# Reading a minibinder's interface with a DUF3108 protein

The surface this minibinder covers combines a leucine-rich helical stretch, strands bearing aromatic side chains, and scattered charged residues. It belongs to a DUF3108 domain-containing protein from Burkholderiales.

Target sequence: MRPLNQVRLLAVVVAGTLLGCEVAQAETVLGFARDASSQRFLYTEVHEFKRGSDGEVQTATTRYYDPQGREMARKSLDYRANRYIPIYKMEMPAQRYSEGISGNGDPVEVFKQDQGKETRKGLARDSGLEAADSGFNHLLLDQLPQLRKGETVSFKLIVAGNTDRFRFRARKVADVQVEQEAGVQLRVEPDSLLRLLVNPIDIVYDAKGTRLLSYVGVSNVIDPSSGQVHKQVSIRYVGPVPSEARWPQRTVATP

Starting binder, 92 residues: PTPEALIARLAEAVGPEHPLYDDLLEMAAIAFRLRRGEPVTDRDRALYARVFGEELSDEEIELNGRELISLIEFVYEGGESIPHYFARVYRF

Folding the sequences together gives this model.
């Protein structure tokens, strides 16, 4: 049986309450992060998704593991009330840091905890397109038809760590291949003067518009050696598992 | 912290080798003028049009100013690099 993330057309749960079985299972997606210039292996992302009977993601977790298989960070997300603005918490215990969204109505309740200090703020909902954290992927996938036509899509990204929102834009830059899968490359950047200060993010979704294939840009994980985020990482979500990757559930028989 | 101190911190974070170093510092000065209630001037509009390659409305210039101040204050208080600020923005 093929993984559900590879075949969007078959996201239908087969259910027969009396005579069959419901196929609703956790889906695991792996991401492998390398330094974009040196190709040094940095960390493994282990994403676990739980989908409802309609095939939509209800909840997710992400765990980040260093090359020795030690957990560096974790994130939990709940998309049930809003696919673009999940209730979520991101934790980096070694940095005594966490952030997230505790309420995704109006206002959106953002928080952070840094070195024992907590900051909270309510952000009134905006009338335009908005997203937070990984809900950003759902927004871009929903907008992919417009992006494929060459339209620029503007949106706002709620950033809990800054207790604020920022203007962003996305556009298509190419049709590409990632590990022999056809994909659409998007460029994402601030829709403001801030784009003069940071590199854009390049994201590739599969051509059918169902999932993430790769990411090139700044990392959301702190480099333990520098205490700073990795400035430019390349992350692949398809292709073979690198020999350097370690996480608690990895089996030797699964390369 | 004063506007002058915040602009000095931005100058340190950007570095004089940045192609838009002087423009970014001038935009910061504009942002603090706007925050204290001064109007957008024709010179401000011309600077933004040149840097952005398109004309911006006064409302867009004011919004860019608030976002720049937010960045400067974050960098000043946290001592973090500009890429670290945007790592917190790009959460995937």

All structures here are modeled, and every effect on binding is computed rather than measured. Each mutant carries replacements in the binder and is compared with the template, the best design so far.

## Phe52Leu

Q: Phe52, in binder helix 3, rests against target Ser192, Leu193 and Arg195. What does leucine do here?

A: Computed binding goes up sharply, and this mutant becomes the template. Leu52 touches target Leu193 and Leu196, and its backbone hydrogen-bonds to Arg195. Binder Glu54 and Arg88 gain salt bridges, so the smaller side chain may let the binder settle better.

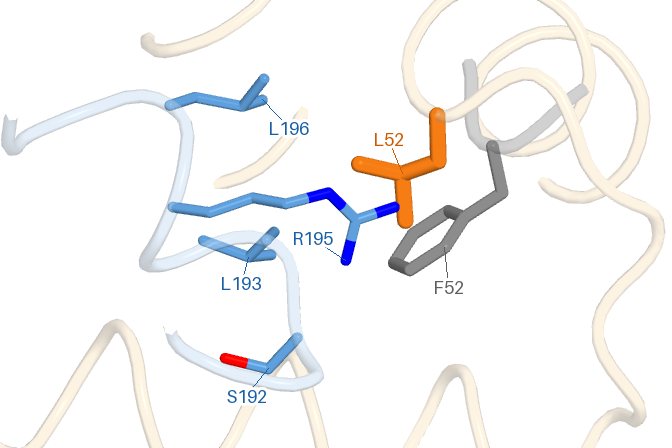
Phe52Leu, with the old side chain gray, the new one orange, and target Ser192, Leu193, Arg195 and Leu196 blue. In every panel, a dashed line is a polar contact in that particular model; the discussion ignores those that don't recur across predictions.

## Leu20Phe

Q: Binder loop residue Leu20 touches target Leu196. Does a ring change anything?

A: Predicted binding holds level, and the template stays. Phe20 meets the same leucine, apparently to no added advantage.

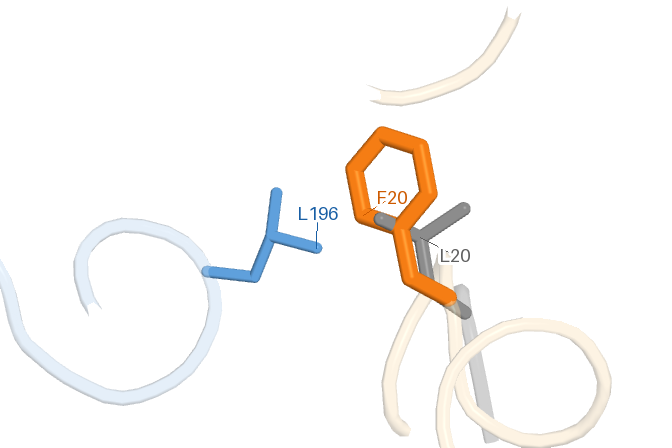
Leu20Phe beside target Leu196.

## Glu80Tyr

Q: Glu80, in a binder loop, has no lasting contact with the target. What happens with tyrosine?

A: It brings a predicted gain and is carried forward. Tyr80 hydrogen-bonds to target Asp114, an acid that probably suits a hydroxyl better than another negative charge.

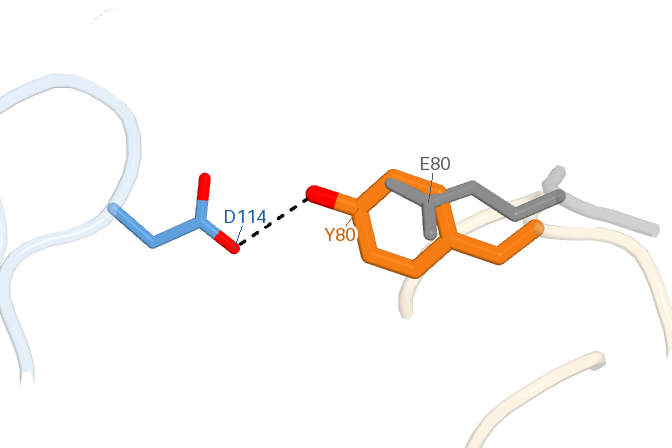
Glu80Tyr beside target Asp114.

## Ile82Tyr/Tyr90Ile

Q: Ile82, in binder helix 5, touches target Leu197. Binder loop residue Tyr90 lies against target Phe168, Pro190, Val198, Ile201 and Val218, and hydrogen-bonds to Asn199's backbone. What if they trade side chains?

A: The mutant scores below the template. Tyr82 still meets target Leu197, but Ile90 only grazes target Phe136, and the binder shifts. Lost packing at position 90 is a likely cause, though the replacements come together.

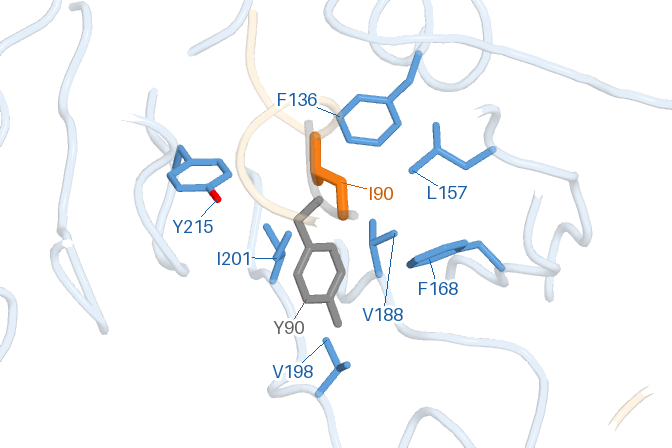
Tyr90Ile among target Phe136, Phe168, Val198 and Ile201.

## Phe86Trp

Q: Phe86, in binder helix 5, contacts target Leu194, Leu197 and Val198. How does a larger ring fare?

A: It is predicted to weaken binding. Trp86 touches target Pro190, Leu194 and Val198 and hydrogen-bonds to Leu197's backbone, so the contacts leave the loss unexplained.

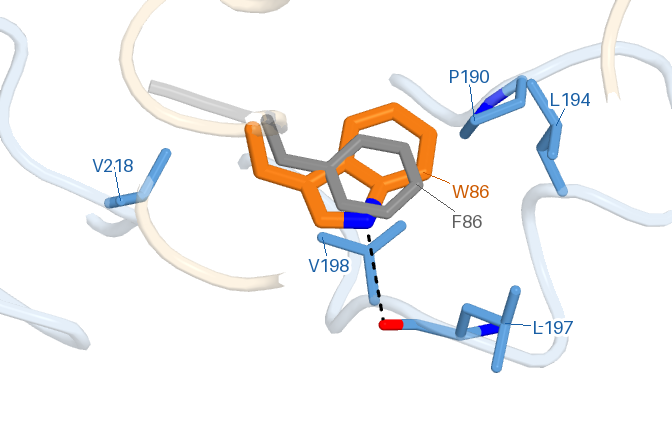
Phe86Trp with target Pro190, Leu194, Leu197 and Val198.

## Asn64Trp/Phe86Leu

Q: Asn64, in binder helix 4, touches target Ser192 and Leu193, hydrogen-bonding to the latter's backbone. What if it grows while binder Phe86 shrinks within its hydrophobic patch?

A: The predicted loss is large. Trp64 spreads to target Arg167 and Asp191, moving its hydrogen bond to Asp191's backbone, while Leu86 retains only target Val198. Either the displaced bond or the thinner packing could be responsible.

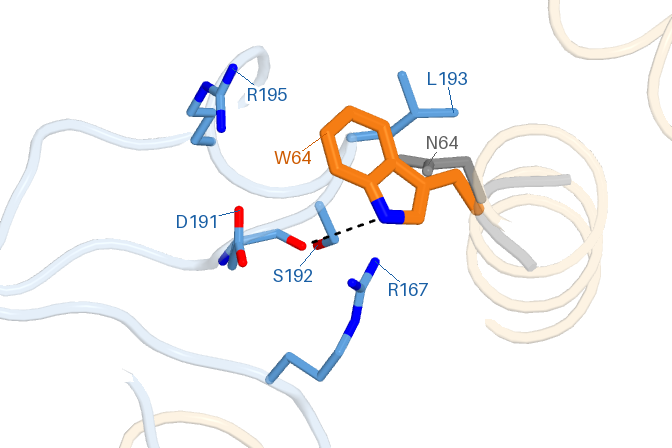
Asn64Trp with target Arg167, Asp191, Ser192 and Leu193.

## Leu52Phe/Phe92Leu

Q: Binder Leu52 touches target Leu193 and Leu196, and the binder's last residue, Phe92, meets target Phe136 and Tyr215. What does swapping them do?

A: Computed binding goes down. Phe52 resumes its earlier contacts, and Leu92 exchanges target Tyr215 for Leu157. Undoing Phe52Leu could account for the loss, so Leu92's own effect is unclear.

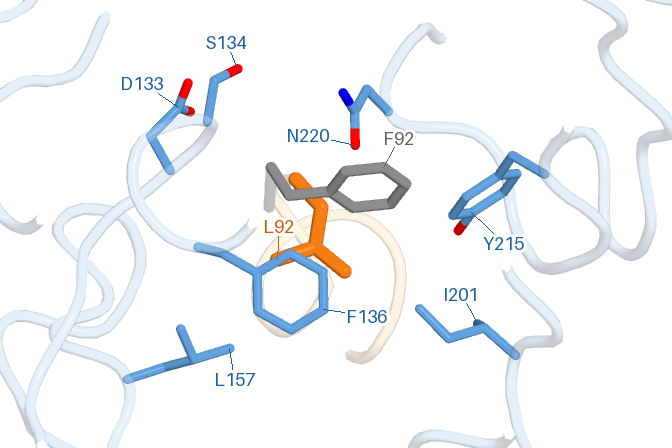
Phe92Leu with target Phe136, Leu157 and Tyr215.

## Leu63Phe/Phe74Asp

Q: In binder helix 4, Leu63 leans on target Arg167, while Phe74 has no regular partner. What follows from a ring at the first and an acid at the second?

A: This mutant is predicted to bind more weakly. Phe63 stays against target Arg167, and Asp74 hydrogen-bonds to target Asn162. Arg167's salt bridge moves from binder Glu67 to Glu60, possibly a poor exchange, but neither replacement can be singled out.

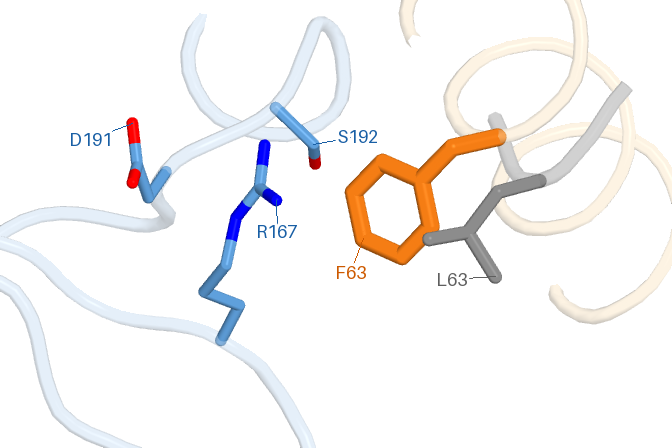
Leu63Phe with target Arg167, Asp191 and Ser192.

## Leu68Phe

Q: Leu68, in binder helix 4, touches target Leu193. How does phenylalanine compare?

A: It scores about even with the template and is not kept. Phe68 also reaches target Leu197, but binder Glu67 leaves target Leu194, perhaps offsetting that.

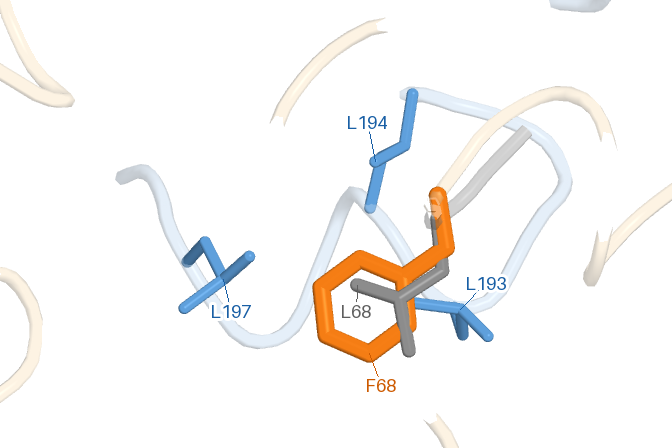
Leu68Phe with target Leu193, Leu194 and Leu197.

## Tyr90Thr

Q: Binder Tyr90 occupies the hydrophobic patch around target Phe168 and Ile201. What does threonine do there?

A: Computed binding goes down steeply. Thr90 merely brushes target Asn220. Like isoleucine, it seems too short to fill the ring's place.

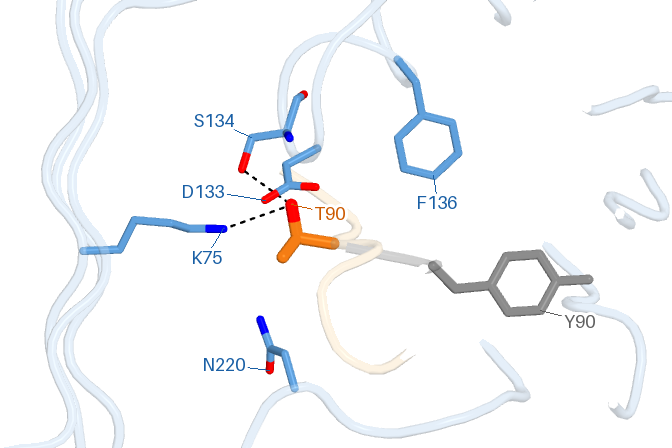
Tyr90Thr near target Phe136 and Asn220, with the old binder overlaid on the new pose.

## Leu63Glu/Arg91Glu

Q: Binder Leu63 touches target Arg167. Binder loop residue Arg91 contacts target Met90 and Asp133, pairs with Glu99 and hydrogen-bonds to Asn220's backbone. What if both become glutamate?

A: The result is a predicted loss. Glu63 still touches target Arg167, but Glu91 only skims other residues as the binder shifts. Reversing the charge that faces target Glu99 is a plausible cause, though it is not tested alone.

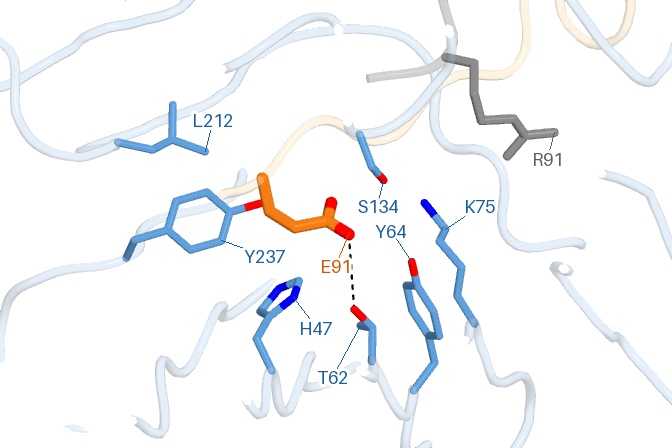
Arg91Glu near target Ser134, Leu212 and Tyr237, with the old binder overlaid on the new pose.

## Ala87Asn

Q: Ala87, in binder helix 5, touches target Val229. Does an amide alter the picture?

A: Computed binding is essentially unchanged, so alanine stays. Asn87 adds contact with target Ile222 and a hydrogen bond to Ser219's backbone, while binder His84 loses Ile222. These changes may cancel.

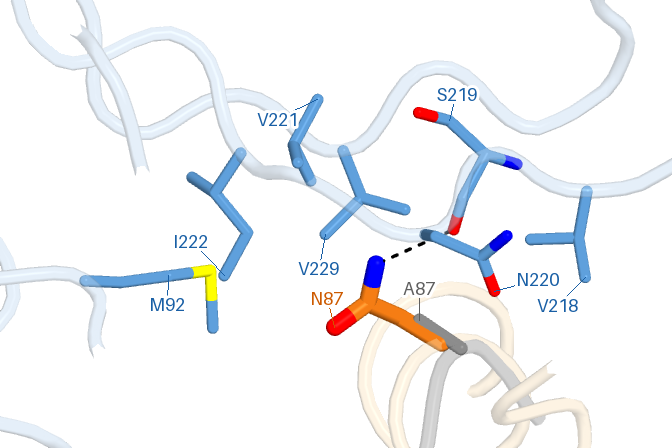
Ala87Asn with target Ser219, Ile222 and Val229.

## Asn64Asp/Tyr85Phe

Q: Binder Asn64 sits against target Ser192 and Leu193, and Tyr85, in binder helix 5, against target Phe166. What comes of adding a charge and removing a hydroxyl?

A: The pair is predicted to strengthen binding and enters the template. Asp64 keeps the hydrogen bond to target Leu193's backbone and adds a salt bridge with Arg167. Phe85 touches target Leu194 as well as Phe166. Charge pairing, hydrophobic packing or both may contribute.

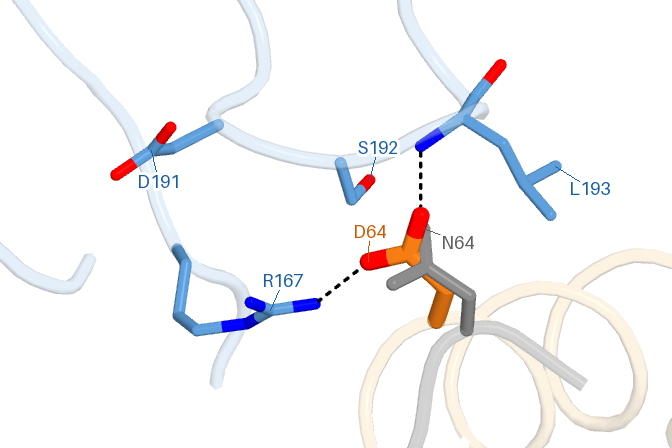
Asn64Asp with target Arg167, Ser192 and Leu193.

## Val51Met

Q: Val51, in binder helix 3, lies just within reach of target Leu196. What does the longer methionine do?

A: Predicted binding hardly moves, and the template stands. Binder Met51 and Met27 both gain contact with target Leu196, suggesting that extra packing there counts for little.

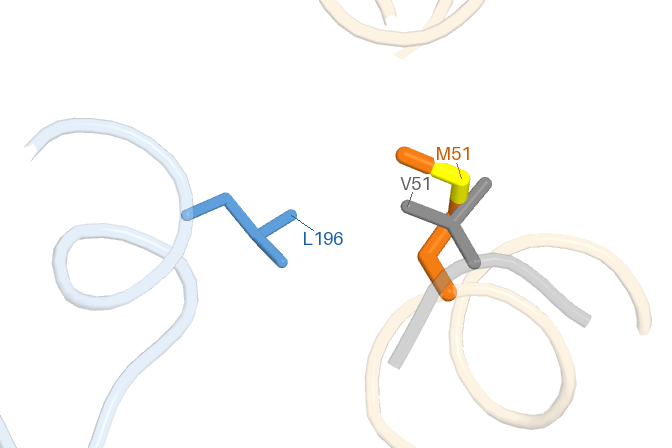
Val51Met beside target Leu196.

## What the predictions favor

The best design overall carries Phe52Leu/Asn64Asp/Glu80Tyr/Tyr85Phe. It is predicted to bind far more tightly than the start, through a confidently modeled interface.

Final sequence: PTPEALIARLAEAVGPEHPLYDDLLEMAAIAFRLRRGEPVTDRDRALYARVLGEELSDEEIELDGRELISLIEFVYEGGYSIPHFFARVYRF

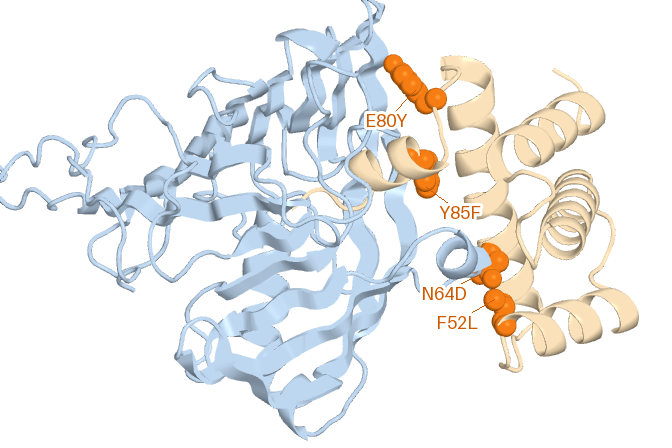
The final complex, with the target pale blue, the binder pale orange, and side chains that differ from the start as orange spheres.

The predictions favor hydrophobic side chains of fitting size around target Leu193 to Val198: leucine rather than phenylalanine at binder position 52, and phenylalanine rather than tryptophan at 86. They also favor tyrosine at 90, against target Phe168 and Ile201.

Among polar contacts, they favor a hydrogen-bond donor at binder position 80 for target Asp114. Paired replacements lend less direct support to a positive charge at 91 for target Glu99, and to aspartate at 64 for target Arg167 together with phenylalanine at 85.

Extra bulk at binder positions 20, 51, 68 and 87 brings no clear predicted benefit. The changes to avoid are shrinking Tyr90, enlarging Leu52 or Phe86 and, probably, reversing the charge of Arg91.